Side-chain variation in a nanobody against a stress-response A/B barrel protein

The target is a stress-response A/B barrel domain-containing protein from Rhodobacterales.

Target sequence: MLRHIVLISFKAEATAAQRDAWRVAVTDMCETSSEVLSFTLGDNIGRGPNHQDSALVADFRDVAAFRRYIASAAHLEYVENHARHVVETIAAIQHEH

Starting nanobody, numbered sequentially rather than by an antibody scheme: QVQLQESGGGLVQAGGSLRLSCTTSGFTGPIGFLSWFRQAPGEEREFVGRILVSTGYTRYADSVKGRFTISRDNAKNTFYLQMNSLKTEDTAVYYCAARELRGRSDYWGQGTQVTVSS

Every structure and effect described here comes from computational prediction, not measurement.

1. I would call Leu52→Lys a loss for predicted binding relative to the starting design. In the binder's CDR2 loop, Leu52 rests against Val24 and Asp28 of a target helix, whereas the lysine mutant cannot be placed reliably. The nearby acid might seem to invite a positive charge, but nonpolar contact with the valine probably matters more.

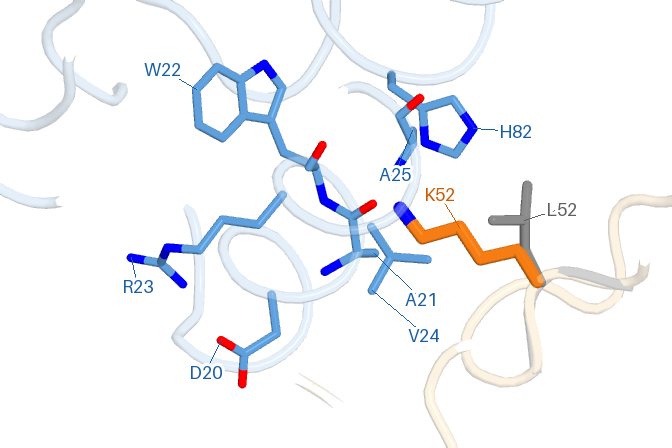
Leu52→Lys overlaid on the earlier pose near target Val24 and Ala25, with the old side chain gray, the new one orange and target residues blue. These views use one predicted model apiece and draw its polar contacts as dashes; a bond that most other predictions lack is treated as absent in the text.

2. With Leu101→Ile, predicted affinity rises. The CDR3 leucine touches target Asp20, and isoleucine keeps this contact while also reaching target Val24, suggesting that branching nearer the backbone suits this surface. Elsewhere, binder Phe33 gains contact with target Asp28, and binder Arg59 loses its hydrogen bond to target Thr32. This mutant becomes the running best.

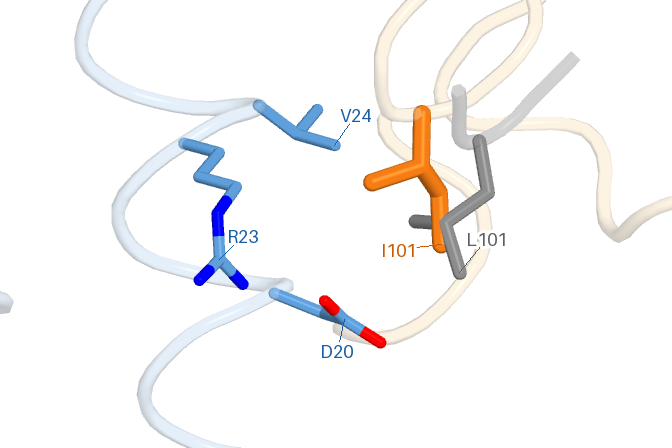
Leu101→Ile beside target Asp20, Arg23 and Val24.

3. The Arg99→Tyr + Arg102→Lys mutant is predicted to bind far more weakly than the running best. In CDR3, Arg99 forms a salt bridge with target Glu31, while Arg102 pairs with target Asp20 and Asp43 despite lying against the like-charged target Arg23. Tyrosine removes a charge and lysine shortens the reach of another, but without a dependable model of the complex their effects cannot be separated.

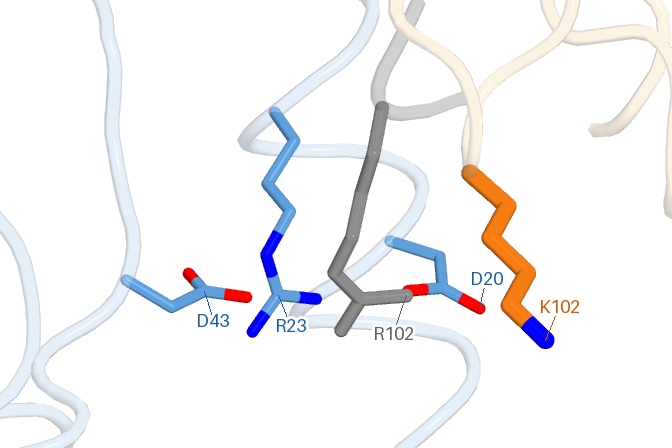
Arg102→Lys overlaid on the earlier pose, with target Asp20, Arg23 and Asp43.

4. I would judge Tyr57→Leu + Arg99→Tyr a heavy loss for predicted binding. Leucine cannot make the hydrogen bond that CDR2 Tyr57 offers target Glu77, and tyrosine again cannot replace the salt bridge to target Glu31. No convincing complex emerges. The recurrence of Arg99→Tyr casts suspicion on it without isolating it.

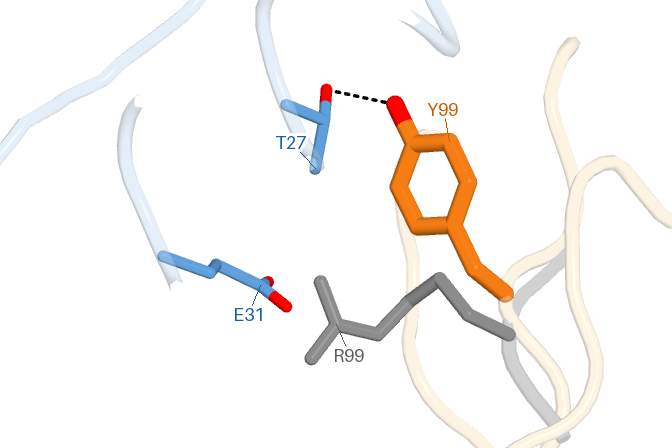
Arg99→Tyr beside target Thr27 and Glu31.

5. For Ile101→Glu, computed affinity falls sharply. Isoleucine lies against target Asp20 and Val24, so glutamate would bring a negative charge next to both an acid and a hydrophobic side chain. Repulsion and the cost of shedding water are plausible causes, although the mutant's placement is uncertain.

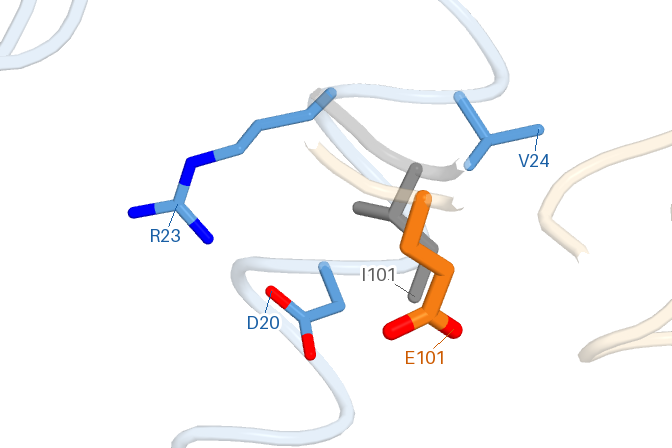
Ile101→Glu superposed on the earlier pose, with target Asp20, Arg23 and Val24.

6. The Leu52→Thr + Arg102→Ser mutant is modelled as a much weaker binder than the running best. Leu52 here covers target Val24, Ala25 and Asp28, and Arg102 reaches target Asp20 and Asp43. Both replacements are shorter, polar and uncharged, and no bound arrangement is well supported. Lost packing, lost charge pairing or both could be responsible.

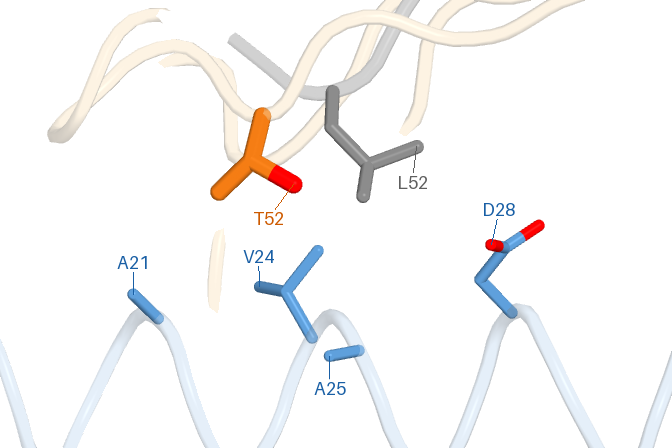
Leu52→Thr beside target Ala21, Val24, Ala25 and Asp28.

7. I would count Arg50→Gln + Arg102→Tyr as a large setback for predicted binding. Arg50, in CDR2, forms salt bridges with target Asp28 and Glu31, so together the mutations withdraw positive charge from this acidic patch and from that around target Asp20 and Asp43. The mutant has no trustworthy orientation on the target, and neither mutation can be blamed alone.

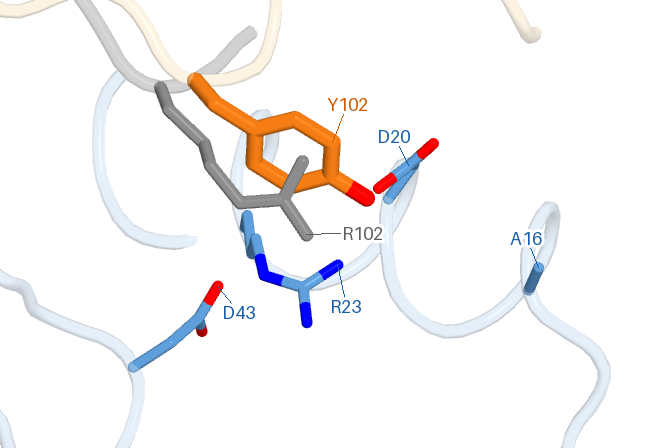
Arg102→Tyr overlaid on the earlier pose near target Asp20, Arg23 and Asp43.

8. With Ser54→Pro + Tyr57→Phe, expected affinity goes up. In CDR2, Ser54 only grazes target Ala21, whereas proline settles against target Ala21 and Val24. Phenylalanine gives up the hydrogen bond to target Glu77 and finds no lasting partner. Binder Ile101 gains contact with target Arg23, while binder Phe33 leaves target Asp28. The added nonpolar packing may explain the gain, though the mutations are not tested separately. Both are carried forward.

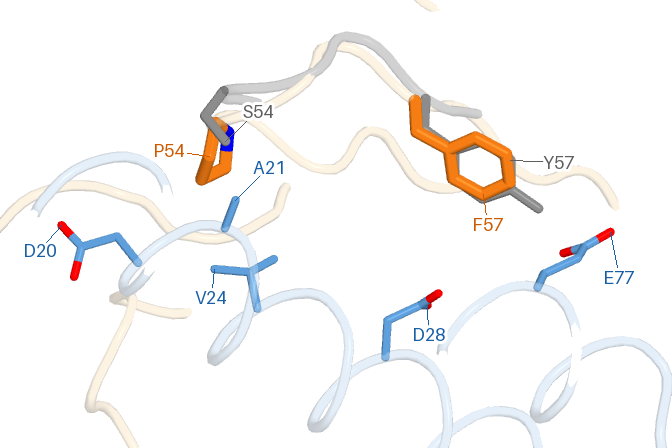
Ser54→Pro + Tyr57→Phe with target Ala21, Val24 and Glu77.

9. The Arg50→Ser + Arg102→Ser mutant is expected to bind far less well than the new running best. Serine has neither the length nor the charge to reproduce the salt bridges from Arg50 to target Asp28 or from Arg102 to target Asp20 and Asp43. As in mutant 7, the complex is unresolved and the two losses are confounded.

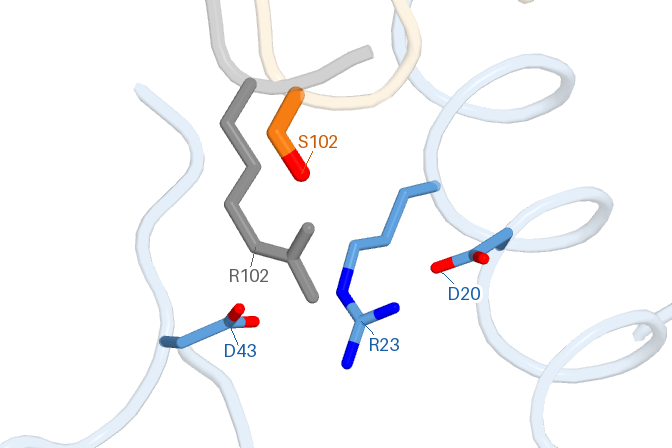
Arg102→Ser beside target Asp20, Arg23 and Asp43.

10. I would call Pro54→Ile + Arg104→Ser neutral for predicted binding. Isoleucine meets target Asp20 and Ala21, where proline meets Ala21 and Val24. In CDR3, Arg104 merely brushes target Leu41, and serine makes no consistent contact. One modest nonpolar side chain apparently substitutes for another, while position 104 seems peripheral. Neither mutation is kept.

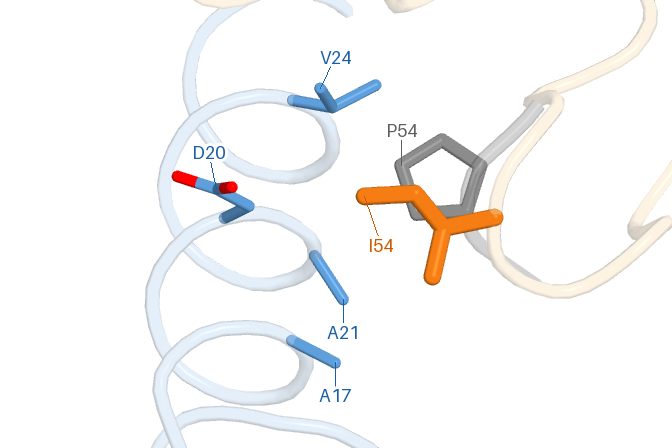
Pro54→Ile beside target Ala17, Asp20, Ala21 and Val24.

11. For Phe57→Lys + Ile101→Val, predicted affinity climbs steeply. Lysine replaces an unengaged ring and forms a salt bridge with target Glu77, while valine preserves isoleucine's contacts with target Asp20, Arg23 and Val24. Binder Thr55 now touches target Ala21, and binder Arg102 loses its bridge to target Asp20. The new charge pair is an attractive explanation, but the smaller valine may also improve the fit. This mutant becomes the running best.

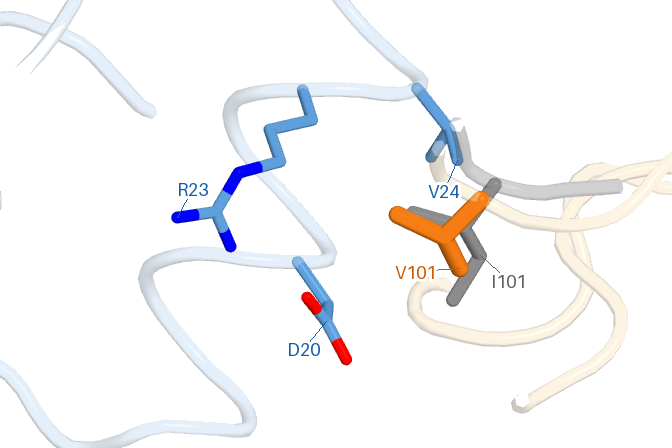
Ile101→Val beside target Asp20, Arg23 and Val24.

12. The Leu52→Phe + Arg102→Gly mutant is computed to be a far weaker binder than the running best. A rigid ring may fit poorly where leucine meets target Val24 and Asp28. Glycine removes the side chain that lies along target Arg23 and pairs with target Asp43, and may also loosen CDR3. No reliable structure distinguishes these possibilities.

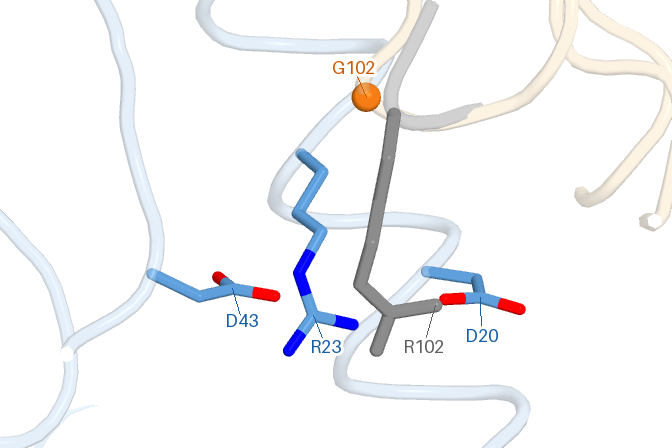
Arg102→Gly superposed on the earlier pose, with target Asp20, Arg23 and Asp43.

13. I would rate Pro54→Arg a severe loss for predicted binding. Proline now sits against target Asp20, Ala21 and Val24, and the arginine mutant finds no clear binding mode. Since isoleucine is tolerated in mutant 10, the difficulty probably lies in arginine's length and charge more than in the loss of proline's ring.

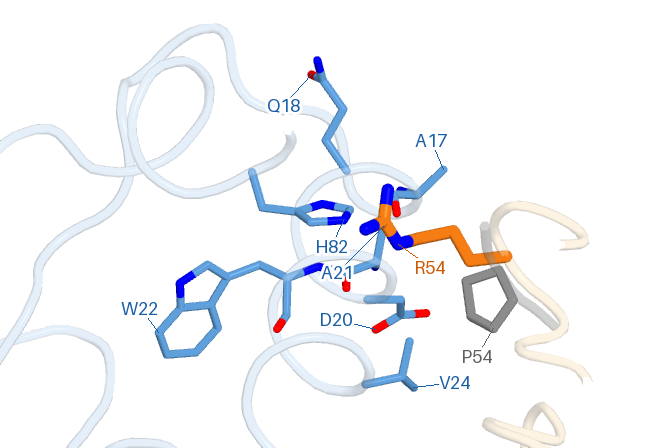
Pro54→Arg overlaid on the earlier pose near target Asp20, Ala21 and Val24.

14. With Leu52→Tyr, modelled affinity drops a long way. Leucine's packing on target Val24 and Asp28 gives way to a poorly defined complex. Together with the lysine result, this suggests a site that selects for both aliphatic character and size, a reading consistent with the threonine and phenylalanine double mutants.

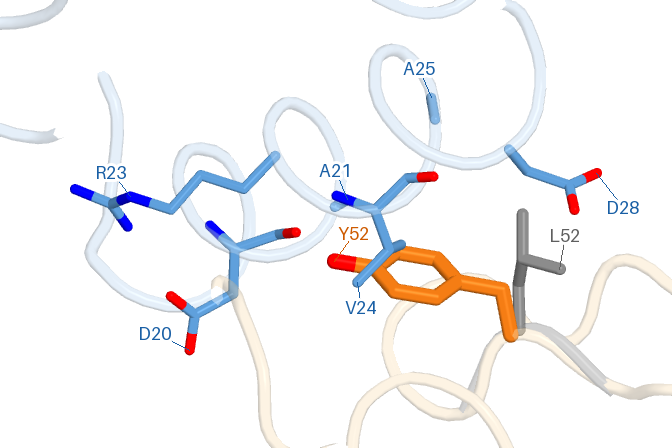
Leu52→Tyr superposed on the earlier pose near target Val24, Ala25 and Asp28.

15. The Leu52→His + Arg102→Glu mutant is predicted to bind much more weakly than the running best. Histidine would set a polar ring where leucine meets target Val24, and glutamate would face target Asp43 with a like charge in place of a salt bridge. Either could be harmful, and the mutant's geometry is too uncertain to say which.

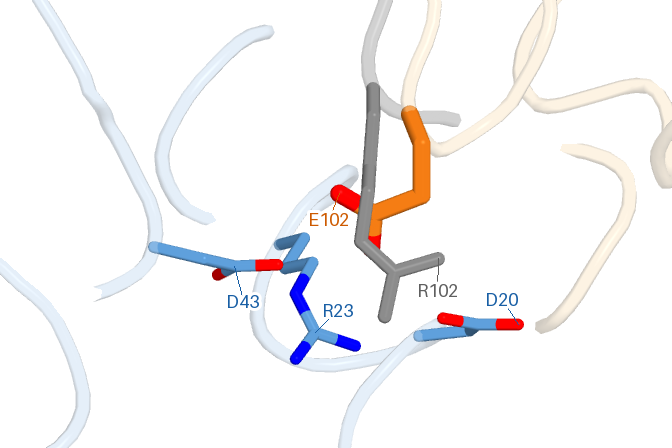
Arg102→Glu overlaid on the earlier pose, with target Asp20, Arg23 and Asp43.

16. I would regard Arg102→Asn as neutral for predicted binding. Asparagine exchanges the salt bridge to Asp43, on a target strand, for a hydrogen bond, and removes a positive charge from beside target Arg23. These effects may roughly cancel. Arginine is thus dispensable in this background, which hints that the earlier double mutants at position 102 may owe much to their other mutation. The running best retains Arg102.

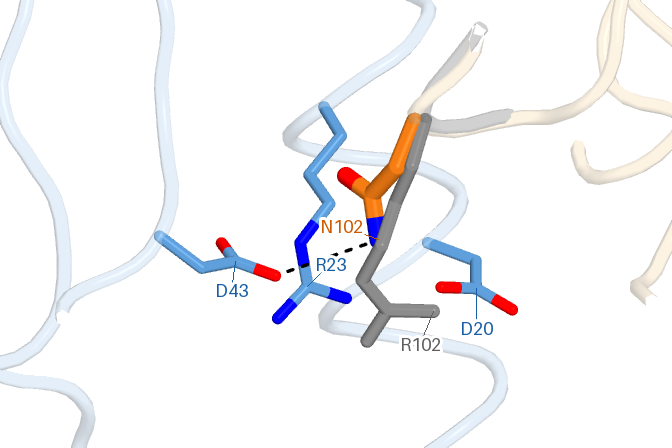
Arg102→Asn beside target Asp20, Arg23 and Asp43.

17. For Arg50→His + Pro54→Trp, predicted affinity is sharply down. Histidine, shorter and mostly neutral, is unlikely to maintain the salt bridges to target Asp28 and Glu31, and tryptophan may crowd the place proline occupies against target Asp20, Ala21 and Val24. The complex cannot be modelled with confidence, and the share of each mutation is unknown.

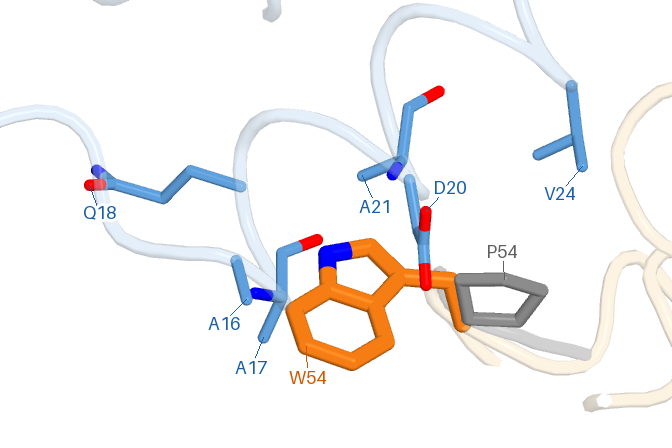
Pro54→Trp superposed on the earlier pose near target Asp20, Ala21 and Val24.

The best design overall is mutant 11, which differs from the start by Ser54→Pro + Tyr57→Lys + Leu101→Val. Its interface is confidently modelled, and it is predicted to bind far better than the starting nanobody.

Final sequence: QVQLQESGGGLVQAGGSLRLSCTTSGFTGPIGFLSWFRQAPGEEREFVGRILVPTGKTRYADSVKGRFTISRDNAKNTFYLQMNSLKTEDTAVYYCAAREVRGRSDYWGQGTQVTVSS

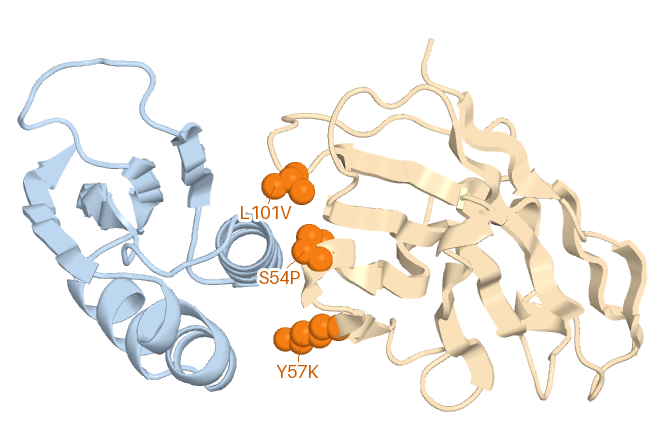
The final complex, with the target pale blue, the binder pale orange and side chains that differ from the start as orange spheres.

The predictions favor a binder that covers the target helix around Val24 with closely fitting nonpolar side chains and meets the surrounding acids with positive charges. On the binder, this means leucine at 52, proline or isoleucine at 54, and valine or isoleucine at 101, supported by Phe33 and Thr55, which are never varied. Binder Arg50, Arg59 and Arg99 engage the patch formed by target Asp28 and Glu31, and binder Lys57 pairs with target Glu77, although none of these charges is tested alone. Binder position 102 accepts either arginine or asparagine as a partner for target Asp43.

The predictions disfavor lysine or tyrosine at binder position 52, arginine at 54 and glutamate at 101. Less directly, the double mutants argue against other rings or a small polar residue at 52, tryptophan at 54, and removal of the positive charge at 50 or 99.